Interviewer: The target is an archaeal protein containing a phosphotyrosine protein phosphatase I domain: MNILFVCKWNRFRSKVAEAIFNKINKNPRYKAQSCGFLPGLEISRDIIKAAKESGFPISKKQQGIDFKLLMWSDIIVIVADDIPKEMFERIHQINSKKVIFLGIKDVFGADTEKRKNTIKLIKENMEQLIGKI

The starting antibody Fv has a heavy chain (HC) and a light chain (LC), each numbered sequentially: VH: DVQLQESGPSLVKPSQTLSLTCSVTGDSVMFFHFSWIRKFPGNRLEYMGYVLPFGITDYNPSLKSRISITRDTSKNQYYLDLNSVTTEDTATYYCANGYHVYWGQGTLVTVSA VL: DIVLTQSPATLSVTPGNSVSLSCRASQSIDYDLHWYQQKSHESPRLLIKAASTRESGIPSRFSGSGSGTDFTLSINSVETEDFGMYFCQQDKTLPYTFGGGTKLEIK

Predicted structure:
Amino acid sequence: MNILFVCKWNRFRSKVAEAIFNKINKNPRYKAQSCGFLPGLEISRDIIKAAKESGFPISKKQQGIDFKLLMWSDIIVIVADDIPKEMFERIHQINSKKVIFLGIKDVFGADTEKRKNTIKLIKENMEQLIGKI
Amino acid sequence: DVQLQESGPSLVKPSQTLSLTCSVTGDSVMFFHFSWIRKFPGNRLEYMGYVLPFGITDYNPSLKSRISITRDTSKNQYYLDLNSVTTEDTATYYCANGYHVYWGQGTLVTVSA
Amino acid sequence: DIVLTQSPATLSVTPGNSVSLSCRASQSIDYDLHWYQQKSHESPRLLIKAASTRESGIPSRFSGSGSGTDFTLSINSVETEDFGMYFCQQDKTLPYTFGGGTKLEIK
Repeated sequence: MNILFVCKWNRFRSKVAEAIFNKINKNPRYKAQSCGFLPGLEISRDIIKAAKESGFPISKKQQGIDFKLLMWSDIIVIVADDIPKEMFERIHQINSKKVIFLGIKDVFGADTEKRKNTIKLIKENMEQLIGKI
Repeated sequence: DVQLQESGPSLVKPSQTLSLTCSVTGDSVMFFHFSWIRKFPGNRLEYMGYVLPFGITDYNPSLKSRISITRDTSKNQYYLDLNSVTTEDTATYYCANGYHVYWGQGTLVTVSA
Repeated sequence: DIVLTQSPATLSVTPGNSVSLSCRASQSIDYDLHWYQQKSHESPRLLIKAASTRESGIPSRFSGSGSGTDFTLSINSVETEDFGMYFCQQDKTLPYTFGGGTKLEIK
């Protein structure tokens, strides 16, 4: 079972979702990756710090969504609120992939507390996701 | 290096279909999504629409059912068809990919009797 | 559709002076606002993404600020190569839209 976490930039929300999933998932048959709809914003030091201090360290590796990732995935989790749902609803209808939308807002600037609060929200959503699979 | 090049007619008569091709060359990059944008006389830019894998498209509502954006992955080419053109469709047409990081040079299309 | 209103339409400046260009959105687009430069006979060039992040290779005299509905592009110490058109663009909501542009010209 292959799960693809998607946000706009693959710098924060989807990176954290992947890291949390990998830490709390107990079933080795599930594999996770993350990507950005538009990879182009750097993963800043404050993002790395907030993730580490929250217990979910992330790597600096970034990737954009492509055909290979799309075909690899069985479940697509759109973590972000800033990706139009219409783009992915058609994929579900055509390829029978499961698409889940979380609607989580991005955090800009060096606001460590907002980032930690967002990480907590993502964690709650990952716990719910794992409970349903 | 990745290069995008628009090609097609520079003059189209009203009521005809405007057909353009964007050819992608260099680094063998296959783009996930691909866009057409046009610039009118007077410097107004309009996003026309995009195409994703599996023929998934989203079009600017202002173009309604007149527009078709397609792709041929074997040729790494992308196409724009705009039906029933009027003189108001006179513009420079650009192809672009990603969030418009790579742009073609643009091609001026004039719609005139 | 989200309307982006740019002002002024034309801005005349002597090289060496600094300028600010405004982009106002008809509804909140958070930080999903990008700035482009287009010189005569060239394709648009991405300058600033996500309101304030300079694209690679863009000179530090360009900076962006704002969020929600009000956004500013600042050019410190304008150089002769900076003259041309400047557009803002939003990608929060489909269809993506552009502002009407600001022409930066020599005074």

Where does it sit?

Designer: The HC covers a largely hydrophobic patch around target F37, F67, L70 and M87. The LC meets loops carrying target K8, W9, L41, D82 and F108. All structures and binding outcomes here are computed, not measured.

Interviewer: Does LC D32E give better predicted affinity than the start?

Designer: No, poorer. In CDR-L1, D32 forms a salt bridge with target K8 but lies near the like-charged target D82. The mutant has no reliable pose. Glutamate keeps the repulsion and may be too long for this spot.

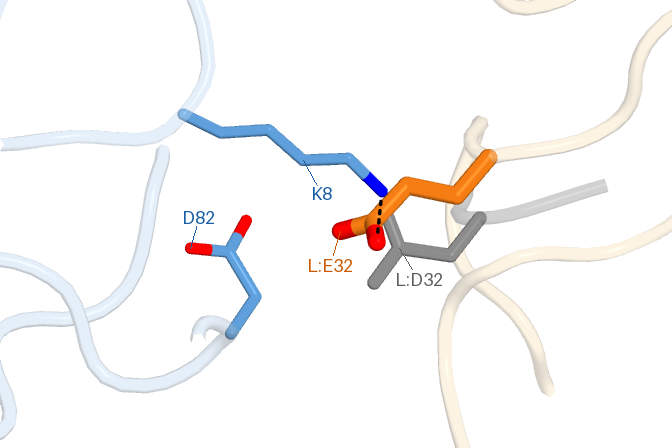
LC D32E beside target K8 and D82, with the old side chain gray, the new one orange and target residues blue. Only one of the repeated predictions is pictured each time, with dashes for its possible hydrogen bonds; the text counts only contacts that most of the models share.

Interviewer: Does a mutant combining HC Y50M, LC D32N and LC D91N hold on more tightly?

Designer: Seemingly not; its predicted grip loosens. It replaces the ring against target M87 and both aspartates paired with target K8. The pose is uncertain, and no single mutation can be blamed.

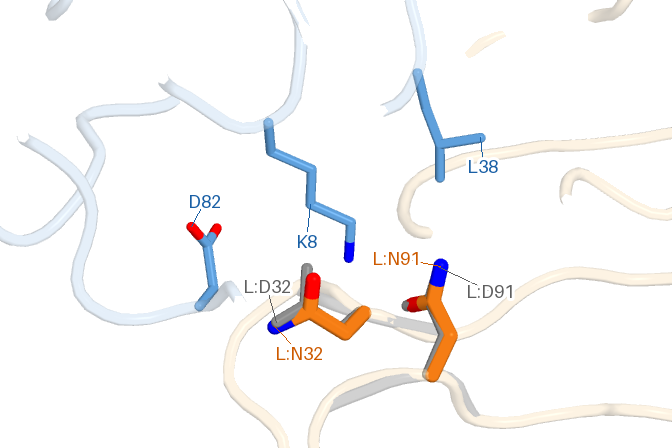
LC D91N and D32N, laid onto the earlier pose, with target K8, L38 and D82.

Interviewer: Would LC K49T mature affinity?

Designer: No, it is predicted to erode it. This framework lysine lies along target G40 and L41 and hydrogen-bonds to the G40 backbone. Threonine is probably too short to do that, though the model cannot place this mutant confidently.

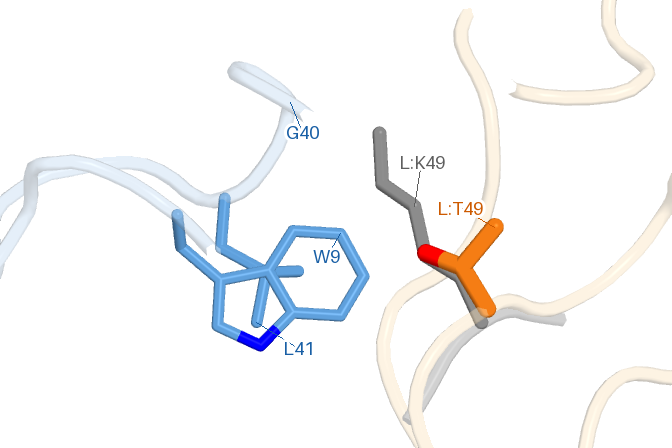
LC K49T, laid onto the earlier pose, with target W9, G40 and L41.

Interviewer: Is complex formation favoured or disfavoured by HC M30N?

Designer: Neither, by prediction. In CDR-H1, methionine touches target F67, while asparagine finds no lasting partner. Elsewhere, HC T57 gains a backbone hydrogen bond to target R90, and LC K49 meets target W9. The methionine seems dispensable, but the start remains the best design so far.

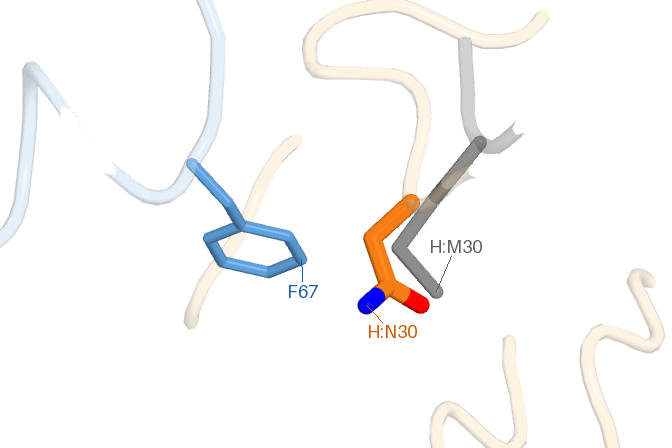
HC M30N near target F67.

Interviewer: Does LC K92R improve affinity?

Designer: Yes, predicted affinity is far better, and the mutation is kept. The CDR-L3 lysine only grazes target D82, whereas arginine forms a salt bridge with target D81, plausibly through its longer reach and broad charged tip. HC F32 also meets target F88, and the same HC T57 and LC K49 contacts appear.

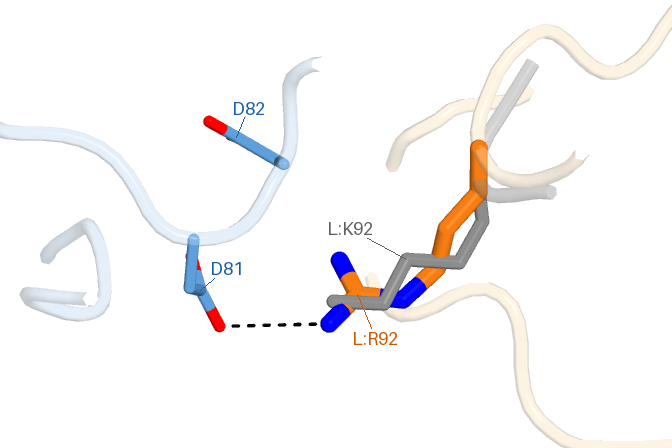
LC K92R with target D81 and D82.

Interviewer: With that arginine in place, does LC R92Y tighten the hold?

Designer: Seemingly not; the modelled grip loosens greatly. No dependable pose emerges, but a neutral ring cannot replace the salt bridge to target D81, which likely matters.

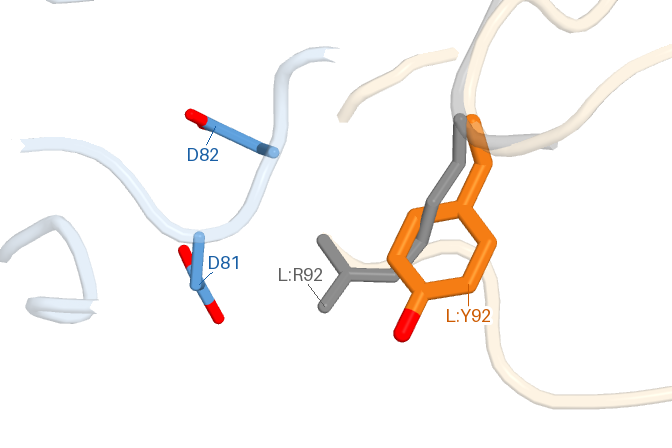
LC R92Y, laid onto the earlier pose, with target D81 and D82.

Interviewer: Would LC Y31L count as affinity-maturing?

Designer: No, predicted affinity falls sharply. Both side chains touch target F108 from CDR-L1, so the contacts alone don't explain it. Perhaps a flat ring suits that phenylalanine better.

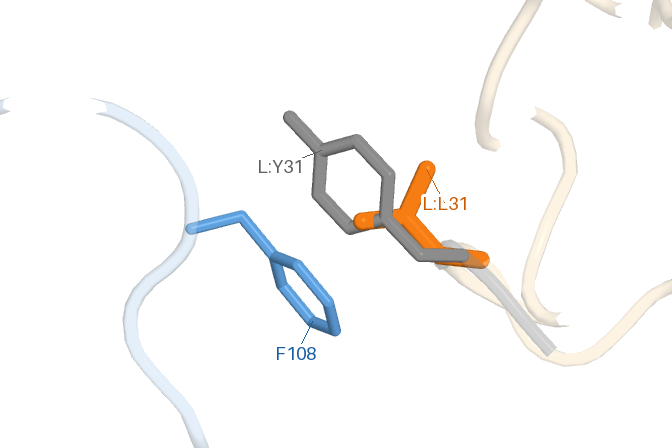
LC Y31L against target F108.

Interviewer: Does HC Y50S favour the complex?

Designer: It is strongly disfavoured in the prediction. This CDR-H2 tyrosine rests against target M87, and the mutant's placement is uncertain. Serine presumably leaves a gap where the ring met the methionine.

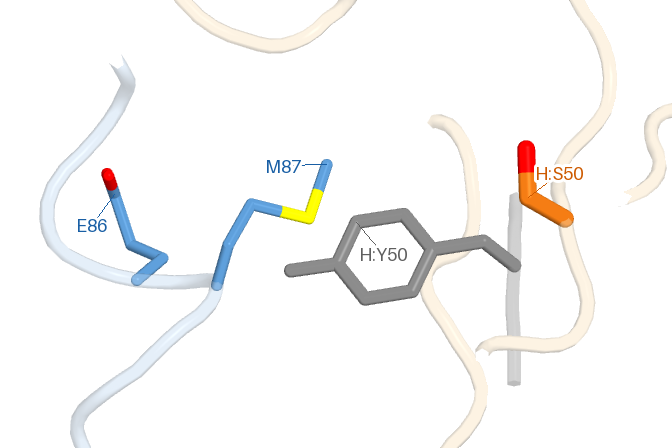
HC Y50S near target E86 and M87.

Interviewer: Does LC L94T give better affinity than the best design so far?

Designer: No, the computed affinity is much poorer. The CDR-L3 leucine covers target P84 and E86. Threonine makes no consistent contact, and LC K49 loses target W9. The smaller, more polar side chain probably cannot span the gap.

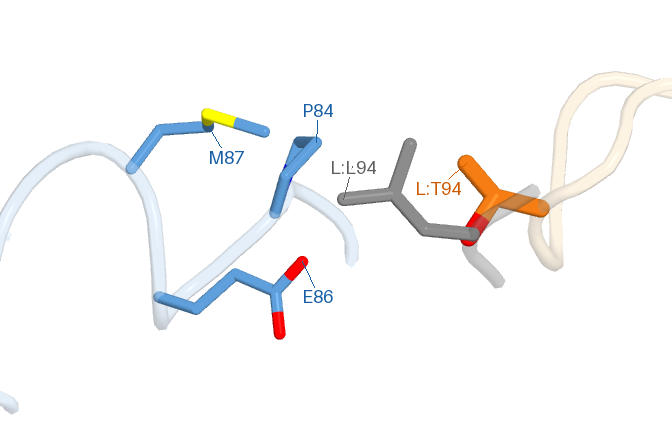
LC L94T with target P84, E86 and M87.

Interviewer: Does the HC Y99G mutant hold on more tightly?

Designer: Seemingly yes; it is predicted to, and it becomes the best design so far. The CDR-H3 tyrosine touches target F37, L38 and P39 and hydrogen-bonds to the target I65 backbone, while glycine just brushes L38. Those losses don't explain a gain. Glycine might relieve crowding or let the loop relax.

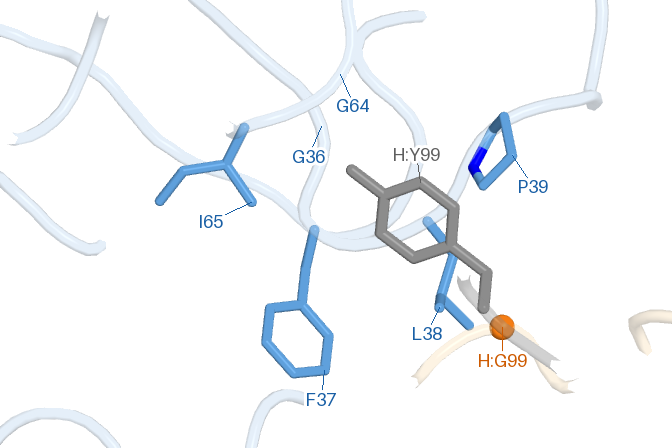
HC Y99G beside target F37, L38, P39 and I65.

Interviewer: Would LC D32H, A50V and R92L together mature affinity?

Designer: No, they are expected to erode it severely, and the pose is unreliable. The mutant gives up salt bridges to target K8 and D81 and enlarges a CDR-L2 alanine nestled against target W9 and F108. Lost charge pairing or crowding could each contribute.

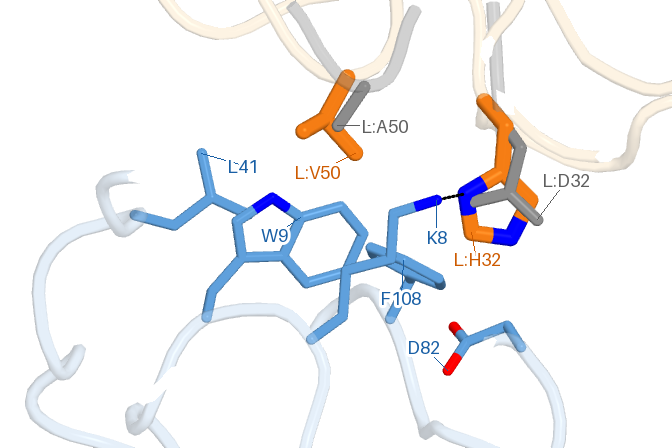
LC A50V and D32H with target K8, W9, L41, D82 and F108.

Interviewer: Is the complex favoured by HC I56V with LC Y31D and Y96K?

Designer: It is heavily disfavoured in the model, with no convincing pose. HC I56 lies against target R90, I91 and I94, LC Y31 against target F108, and LC Y96 against target P84 and M87. Trimming one side chain and swapping two rings for charges probably suits these mostly nonpolar partners poorly, though the effects can't be separated.

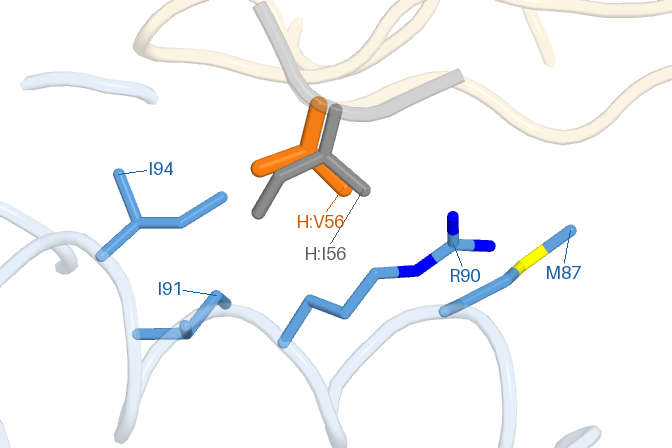
HC I56V, laid onto the earlier pose, with target M87, R90, I91 and I94.

Interviewer: Do HC M30N, HC G98L and LC D32N together improve affinity?

Designer: Yes, predicted affinity is better, and all three are carried forward. HC N30 again lets go of target F67. In CDR-H3, glycine only skims target L38, whereas leucine reaches target F37. LC N32 trades the target K8 salt bridge for a hydrogen bond to target D82, removing the like-charge pairing. LC D91 adds a backbone hydrogen bond to K8, while LC Y96 loses target P84. Added packing and eased repulsion are both plausible, but neither is isolated.

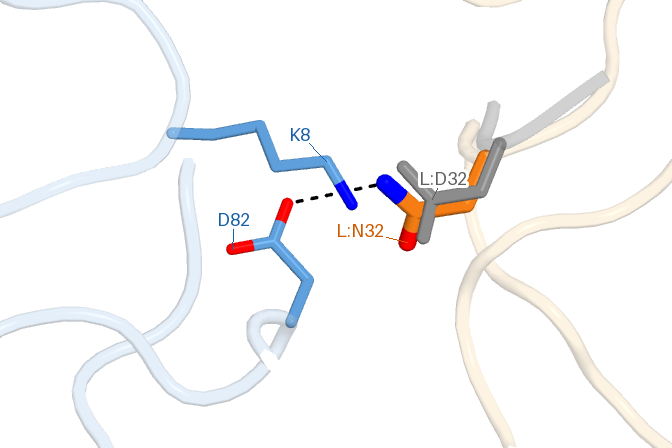
LC D32N with target K8 and D82.

Interviewer: Does HC P53I tighten the hold?

Designer: Seemingly not; the predicted grip stays similar, so proline stays. Both touch target F67 from CDR-H2, suggesting either nonpolar side chain serves.

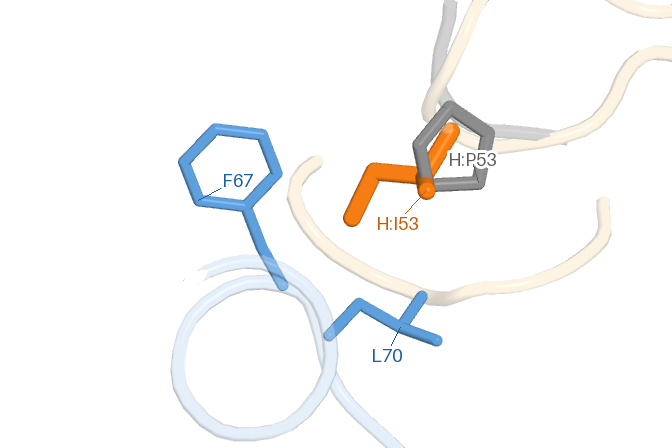
HC P53I near target F67 and L70.

Interviewer: Which design is best overall?

Designer: The one carrying HC M30N, G98L and Y99G with LC D32N and K92R. It has a confidently modelled interface and far better predicted binding than the start: VH: DVQLQESGPSLVKPSQTLSLTCSVTGDSVNFFHFSWIRKFPGNRLEYMGYVLPFGITDYNPSLKSRISITRDTSKNQYYLDLNSVTTEDTATYYCANLGHVYWGQGTLVTVSA VL: DIVLTQSPATLSVTPGNSVSLSCRASQSIDYNLHWYQQKSHESPRLLIKAASTRESGIPSRFSGSGSGTDFTLSINSVETEDFGMYFCQQDRTLPYTFGGGTKLEIK

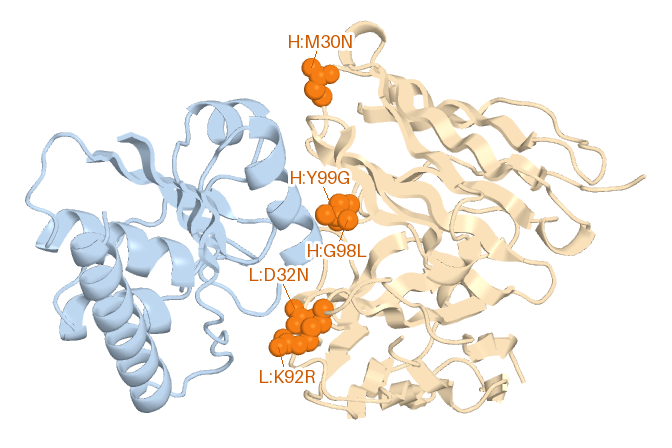
The whole final complex, with the target pale blue, the binder pale orange and changed side chains as orange spheres.

Interviewer: What does this target want from a binder?

Designer: The predictions favor arginine at LC 92 for target D81, tyrosines at LC 31 and HC 50 for target F108 and M87, leucine at LC 94 for target P84, and lysine at LC 49 for the target G40 backbone. HC F32, F54 and I56 cover the hydrophobic patch and LC D91 pairs with target K8, though none is tested alone.

They also favor glycine over tyrosine at HC 99 and, within a combination, leucine at HC 98 and neutral asparagine at LC 32. HC 30 and 53 tolerate the changes tried. Avoid glutamate beside target D82, losing the positive charge facing D81, and shrinking the side chains at HC 50 or LC 31, 49 and 94.